Designing an antibody against a bacterial antidote protein

The site on this putative plasmid maintenance system antidote protein poses a mixed chemical problem. Its helices place aromatic and aliphatic side chains beside acidic ones, while its loops contain glycines that leave the backbone exposed. A binder has to cover the greasy surface without stripping water from polar groups and leaving them unpartnered.

Target sequence: MTSKSRNTTTKSTQRRPKLAPVHPGEILKETLDDFGLSMNRLAQEIRVPANRISAIVAGQRAITGETALRLGRYFGTTPAYWMNMQARYDLETARDEWEFRIESEIRPRSAA

Starting antibody Fv: VH: QITLKESGPTLVKPTQTLTLTCTFSGFRPFNLLMFLSWIRQPPGKALEWLASITLFGKKWYNPSLKSRLTVTKDTSKNQVVLTMTNMDPVDTATYYCARIRKLVFAYWGQGTLVTVSS VL: DIQMTQSPSSLSTSVGDRVTITCRASQDISKYLAWYQQKPGKAPKLLIYDATTLQSGVASRFSGSGSGTDFTFTISSLQPEDVATYFCQQYYSSSRTFGQGTKLEIK

Here is the predicted structure of the unmutated complex.
Amino acid sequence: MTSKSRNTTTKSTQRRPKLAPVHPGEILKETLDDFGLSMNRLAQEIRVPANRISAIVAGQRAITGETALRLGRYFGTTPAYWMNMQARYDLETARDEWEFRIESEIRPRSAA
Amino acid sequence: QITLKESGPTLVKPTQTLTLTCTFSGFRPFNLLMFLSWIRQPPGKALEWLASITLFGKKWYNPSLKSRLTVTKDTSKNQVVLTMTNMDPVDTATYYCARIRKLVFAYWGQGTLVTVSS
Amino acid sequence: DIQMTQSPSSLSTSVGDRVTITCRASQDISKYLAWYQQKPGKAPKLLIYDATTLQSGVASRFSGSGSGTDFTFTISSLQPEDVATYFCQQYYSSSRTFGQGTKLEIK
């Protein structure tokens, strides 16, 4: 066994529920709900068009660096908080769609 | 669907420091703007809000108790910790952890009774 | 510091009766008032927020009304499982405060 075969049998069975990738818009919606804040009010506060916020919340639009800066300033987070959620969503979504095919088509380069 | 559970000592002597832990689960990973709060209720008396914290570490305290309270978080353990110094028998109460949604205490733990006596 | 005053402090009535509990704030708190039910030995349960909005999963016999300083909580037809203490709570201020409670009993 290479150290990479650890848990391979467990992962390949898929018996544990696989969580759908979480779009950062879902977290933004929860945050709005927690703060008692409407999407229109958030858009006003961070000086963006209202349809940008609604599209992000609906999972139809990515959070960009500019939007992350505005959200970080407003909510008192780092911009990276929002960007890391977006990056994780993008990777998990791509993994769900492509990982099996990529692993079958591409040979890893030798370690070290 | 968040689950909240308070843990810590059930008996504390006067002047000692109380430390309570709220362990939470069933929430979305990465929601670090979630509000968690500590509320207490002396037997037969009204509820009293003590402190609130986001998982980013922004904190609020009841002004009348602020000098005695510290709230902290440990997101790696899904925990929020309340520390209350210089305990007195009047601090005997059930202590609750709660989550705020829409600015209200929407989800509550079962609470833990803390008795302060010699 | 916003003081919340409930009336009555206790109430004994019959199954099927209409129950009314009032809550008065020491200043204008707009709609930012919640009602909680607390059964003996249990944590409070949120029933109503924003003065009138029923929390998901709460029976329709519960309702709330009012704004500003005067608020009313109503049970349209009292059921045996409604024996509890009921609290109002303001969240207009970040320093949230609760009413003293109204203990509801069945004759």

HC and LC denote the antibody's heavy and light chains, each numbered sequentially. Every structure and outcome here is computed, with no affinity measurement behind it. Each trial makes one or more swaps in the current lead, the best design so far.

Q: Trial 1 makes HC R28K in CDR-H1. The starting design has no reliably modelled pose, so the arginine's contacts are unknown. What does a different positive side chain do?

A: Predicted binding is about the same. The pose remains uncertain, and the starting design stays the current lead.

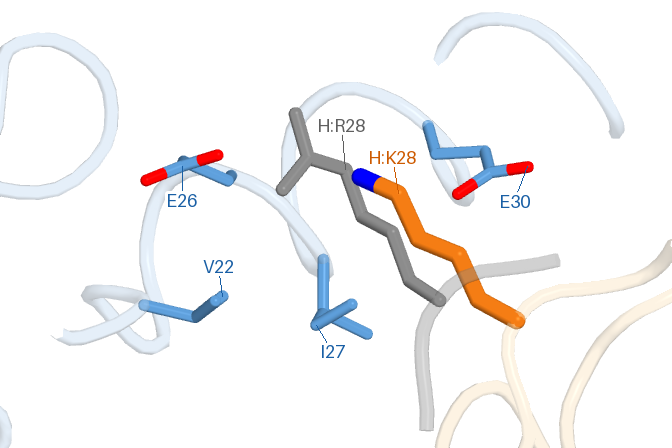
HC R28K is shown with target V22, E26, I27 and E30, with the old side chain gray, the new one orange and target residues blue. Only one of the repeated predictions is pictured each time, with dashes for its possible hydrogen bonds; the text follows the consensus of the predictions, so the two can differ.

Q: Trial 2 makes HC F30D, also in CDR-H1 and also without known contacts. What follows when an acid replaces the ring?

A: Predicted binding hardly moves. There is still no dependable pose, and the swap is dropped.

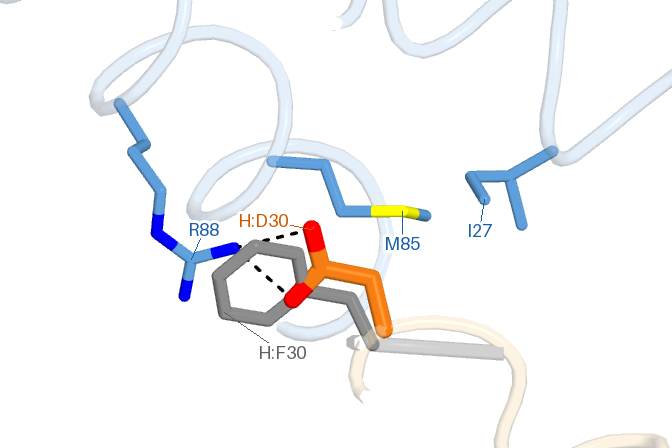
HC F30D is shown with target I27, M85 and R88.

Q: Trial 3 makes HC F30Y. How does adding a hydroxyl to the same ring compare?

A: The prediction is again essentially unchanged, with no settled pose to interpret. HC F30 stays.

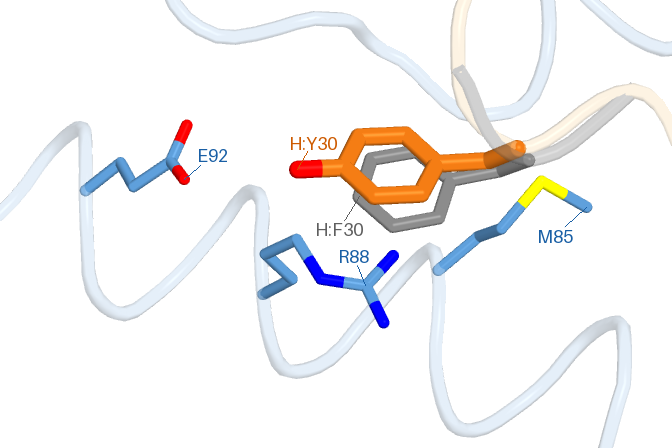
HC F30Y is shown with target M85, R88 and E92.

Q: Trial 4 makes HC L103Q in CDR-H3, where the leucine's partners are likewise unknown. What does a polar amide do here?

A: Predicted binding is far stronger, and this becomes the current lead. The complex now has a credible pose, with HC Q103 lying against target F35 and G36. Glutamine may suit this spot because its methylenes can meet the ring while its amide tolerates water and exposed backbone.

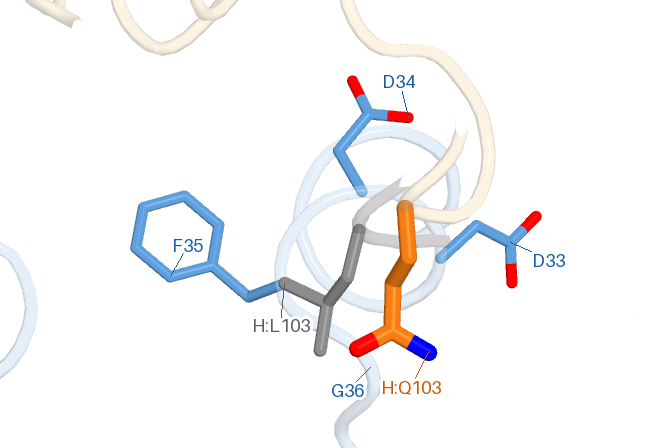
HC L103Q is shown with target D33, D34, F35 and G36.

Q: Trial 5 makes HC F35I+F56N. HC F35 in CDR-H1 rests on target F35, and HC F56 in CDR-H2 rests on target T77 and Y81. What happens when both rings are replaced?

A: The modelled interface improves, and both swaps are kept. HC I35 contacts target D34 and F35, HC N56 hydrogen-bonds to the backbone of target F75 and G76, and HC T54 gains contact with target F35. Pairing with the loop backbone plausibly helps, though this trial cannot divide the credit between the swaps.

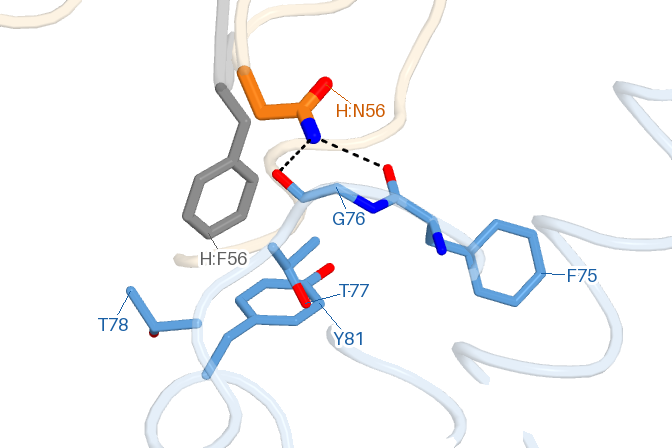
HC F56N is shown with target F75, G76, T77, T78 and Y81.

Q: Trial 6 makes HC R28Y+L32M in CDR-H1. HC R28 touches target I27 and forms a salt bridge with target E30. HC L32 lies against target Y81 and hydrogen-bonds to it through its own backbone. How does the pair fare?

A: Predicted binding stays level, so the current lead stands. HC Y28 covers target V22 and I27, HC M32 keeps both interactions with target Y81, and HC T54 loses its packing against target F35. Added nonpolar contact may offset the lost salt bridge.

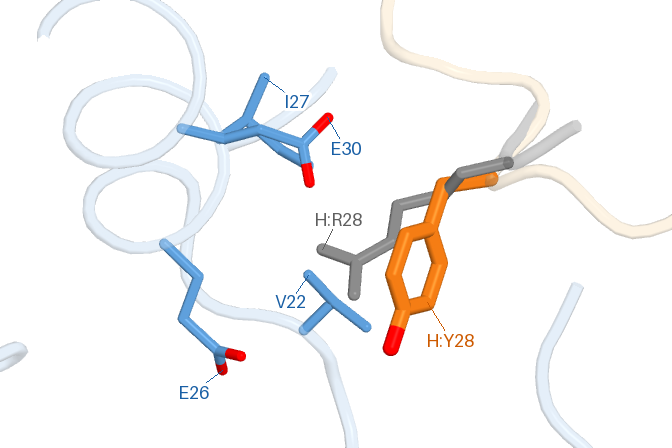
HC R28Y is shown with target V22, E26, I27 and E30.

Q: Trial 7 makes HC N31V+L33Q in CDR-H1. HC N31 touches target I27 and hydrogen-bonds to target Y81, while HC L33 sits among target T31, F75, T77 and W82. What if the polar and nonpolar positions trade character?

A: The modelled interface deteriorates, and the pair is dropped. HC V31 only grazes target Y81. HC Q33 contacts target T31, F35 and Y81, hydrogen-bonding to the last, but leaves target F75, T77 and W82. The cost could lie in the lost leucine packing, the lost asparagine contacts or both.

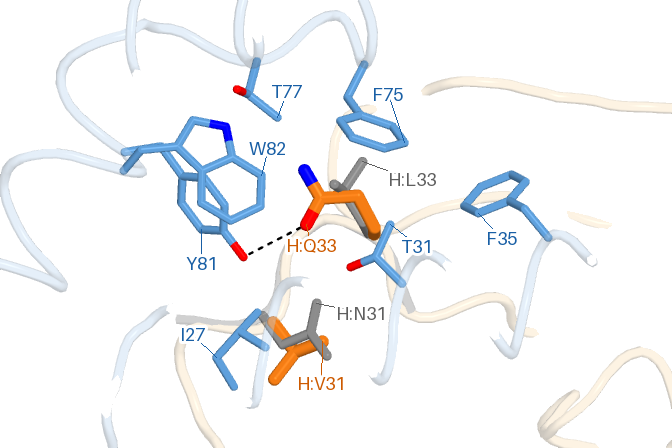
HC N31V+L33Q is shown with target I27, T31, F35, F75, T77, Y81 and W82.

Q: Trial 8 makes HC N31D+Q103Y. The asparagine meets target I27 and Y81, and the glutamine meets target F35 and G36. What do an acid and a phenol do in place of these amides?

A: Predicted binding is far weaker, and neither swap is kept. The antibody can no longer be placed reliably, so contacts offer no explanation. An added negative charge near an acidic site and a bulky ring beside the target backbone are both possible causes.

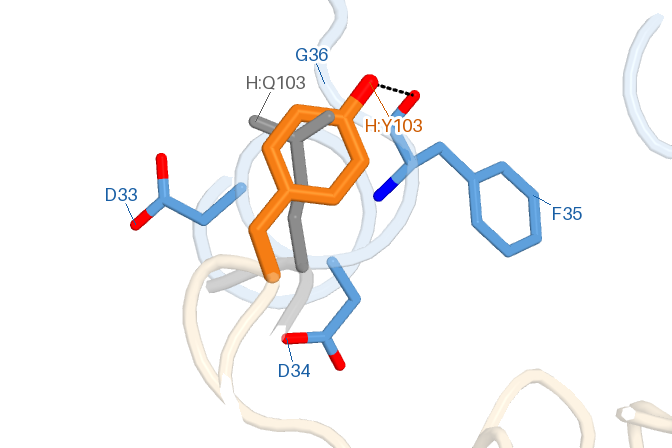
HC Q103Y is shown with target D33, D34, F35 and G36.

Q: Trial 9 makes HC N56D+Q103M. HC N56 bonds to the backbone of target F75 and G76, and HC Q103 covers target F35 and G36. How do replacements of similar size perform?

A: They give weaker predicted binding and are set aside. HC D56 merely brushes target G76 and T77. HC M103 touches target F35 and makes a backbone-to-backbone hydrogen bond with target D34, while HC K102 loses its bond to that residue. HC R99 and R101 gain salt bridges to target D34 and D33, respectively. Aspartate lacks asparagine's side-chain hydrogen-bond donor, which may matter, although the methionine could share the blame.

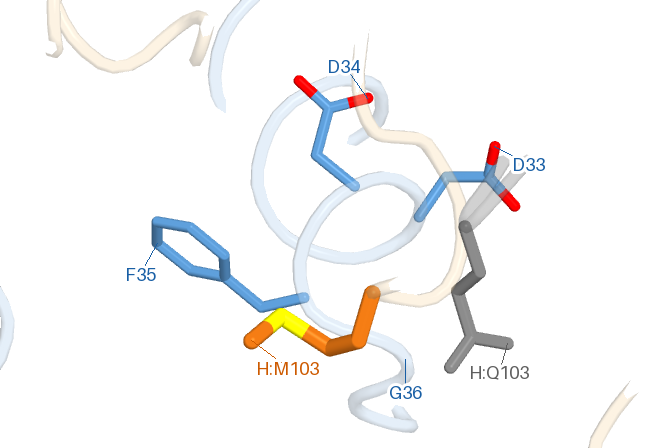
HC Q103M is shown with target D33, D34, F35 and G36.

Q: Trial 10 makes HC N56H alone. What does an imidazole do where the amide bonds to target F75 and G76?

A: The modelled interface deteriorates, so asparagine stays. HC H56 rests on target T77 and Y81, as phenylalanine does, without the backbone bonds. Their loss probably outweighs gains elsewhere, which include a salt bridge from HC R99 to target D34.

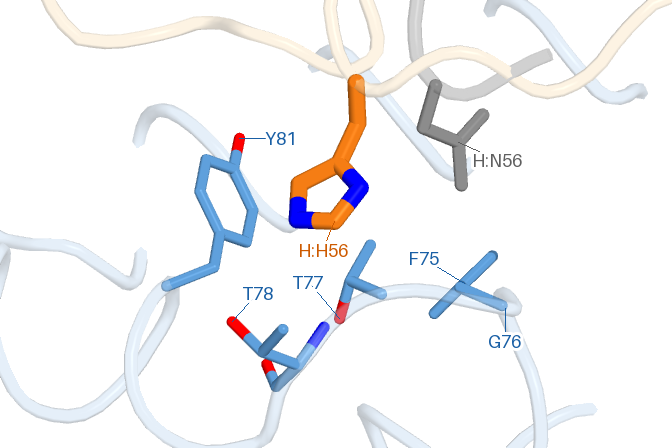
HC N56H is shown with target F75, G76, T77, T78 and Y81.

Q: Trial 11 makes HC F30A+I35V. HC F30 lies against target R88, and its backbone bonds to target Y81. HC I35 contacts target D34 and F35. What comes of shrinking both?

A: Predicted binding is weaker, and the current lead is unchanged. HC A30 keeps the backbone bond and touches target I27 and M85, while HC V35 retains only target F35. CDR-H3 gains salt bridges, but HC Q103 loses target G36 and HC K102 moves its backbone bond from target D34 to D33. The smaller side chains may let the loops settle less favorably.

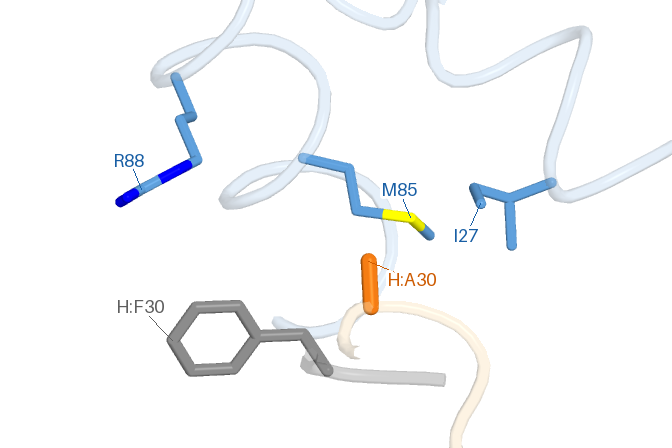
HC F30A is shown with target I27, M85 and R88.

Q: Trial 12 makes HC K58M in CDR-H2, where the lysine has no consistent target contact. What is the effect of an uncharged chain?

A: Predicted binding is stronger, and the swap joins the current lead. HC M58 reaches target F35, while HC T54 eases away from it. A flexible, nonpolar thioether is probably a better neighbor for that aromatic ring than a charged amine.

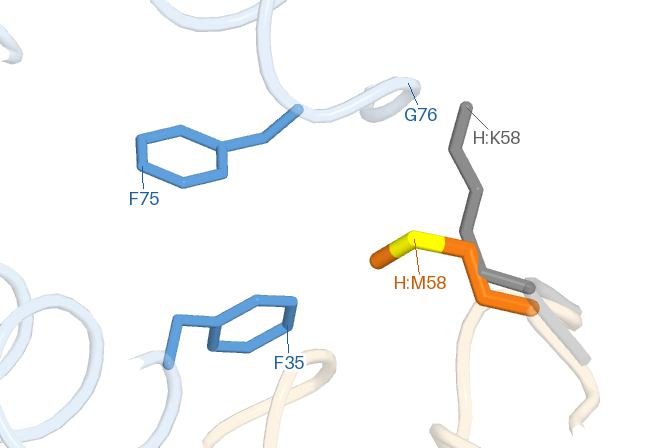
HC K58M is shown with target F35, F75 and G76.

Q: Trial 13 makes HC N56R. How does a long hydrogen-bond donor compare with the short one that engages target F75 and G76?

A: The modelled interface deteriorates, and the swap is dropped. HC R56 bonds to the backbone of target G76 and touches target T77, but the bond to target F75 is gone. Arginine may be too long to make both, and extra CDR-H1 contacts with target V22 and I27 apparently do not compensate.

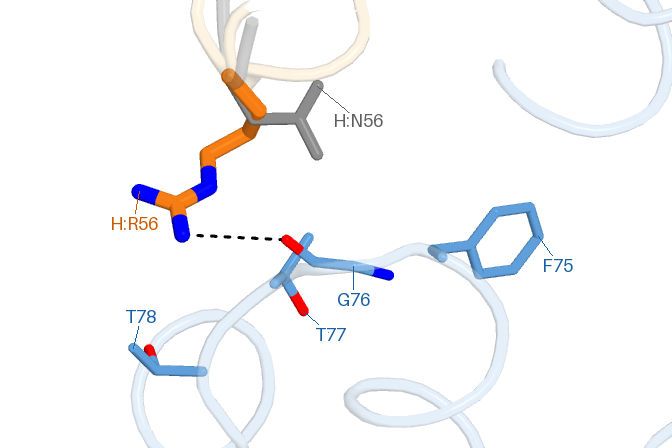
HC N56R is shown with target F75, G76, T77 and T78.

Q: Trial 14 makes HC P29G+Q103N. The CDR-H1 proline rests on target V22, and the glutamine on target F35 and G36. What do a freer backbone and a shorter amide bring?

A: Predicted binding weakens, so neither is carried forward. HC G29 has no lasting contact, and HC N103 trades the glutamine's packing for a backbone-to-backbone bond with target D33. Lost packing at either position, or a looser CDR-H1, could be responsible.

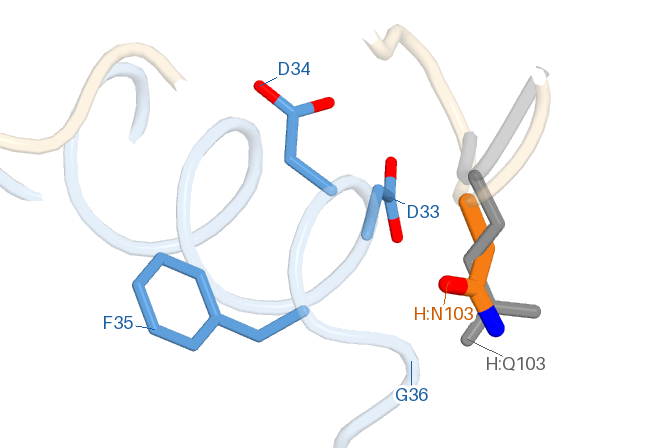
HC Q103N is shown with target D33, D34, F35 and G36.

Q: Trial 15 makes HC T54A+I100F. HC T54 in CDR-H2 now only skims target F35, and HC I100 in CDR-H3 skims target D34. What happens when one shrinks and the other grows?

A: Predicted binding is far weaker, and the pair is rejected. Both new residues remain on the fringe of the same partners. Elsewhere, HC N56 loses its bond to target G76 and HC Q103 leaves target F35, although HC L33 gains that ring and HC R99 and Q103 gain polar contacts with target D34. Direct contacts do not explain so large a drop, so one or both positions may support loop shape.

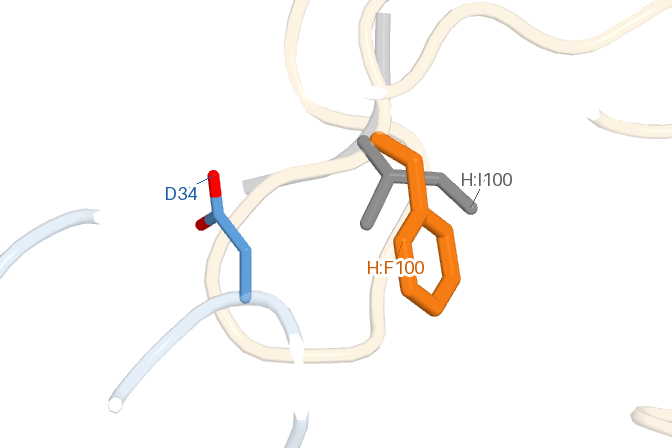
HC I100F is shown with target D34.

The best design overall comes from trial 12 and carries HC F35I+F56N+K58M+L103Q, with the LC unchanged. Its interface is confidently modelled, and its predicted binding is far stronger than the starting design's.

Final sequence: VH: QITLKESGPTLVKPTQTLTLTCTFSGFRPFNLLMILSWIRQPPGKALEWLASITLNGMKWYNPSLKSRLTVTKDTSKNQVVLTMTNMDPVDTATYYCARIRKQVFAYWGQGTLVTVSS VL: DIQMTQSPSSLSTSVGDRVTITCRASQDISKYLAWYQQKPGKAPKLLIYDATTLQSGVASRFSGSGSGTDFTFTISSLQPEDVATYFCQQYYSSSRTFGQGTKLEIK

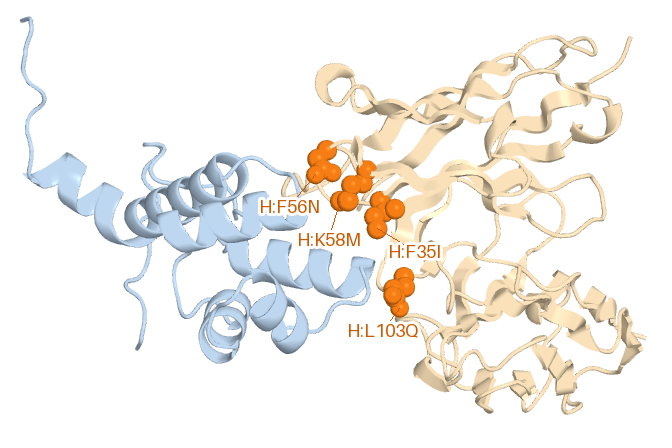
The whole final complex is shown with the target pale blue, the binder pale orange and the side chains that differ from the start as orange spheres.

The predictions favor an interface carried by the HC loops. Target F35 is surrounded by nonpolar HC I35, M58 and W60, together with HC Q103, a neutral polar side chain that also reaches target G36. A short amide at HC 56 pairs with the backbone of target F75 and G76. In CDR-H1, HC P29 covers target V22, the HC N31 amide and HC L32 backbone bond to target Y81, and aliphatic HC L33 sits against target T31, F75, T77 and W82. Along the acidic stretch, HC R99 and R101 form salt bridges with target E30 and D34, respectively, and the HC K102 backbone bonds to target D34.

The predictions disfavor histidine or arginine at HC 56, lysine at HC 58 and leucine at HC 103. Paired swaps also suggest caution about other replacements at HC 103, trimming CDR-H1 side chains, reversing the polarity of HC 31 and 33, or disturbing HC 54 and 100. Extra salt bridges are a poor trade in these models when they come with lost packing or lost backbone hydrogen bonds.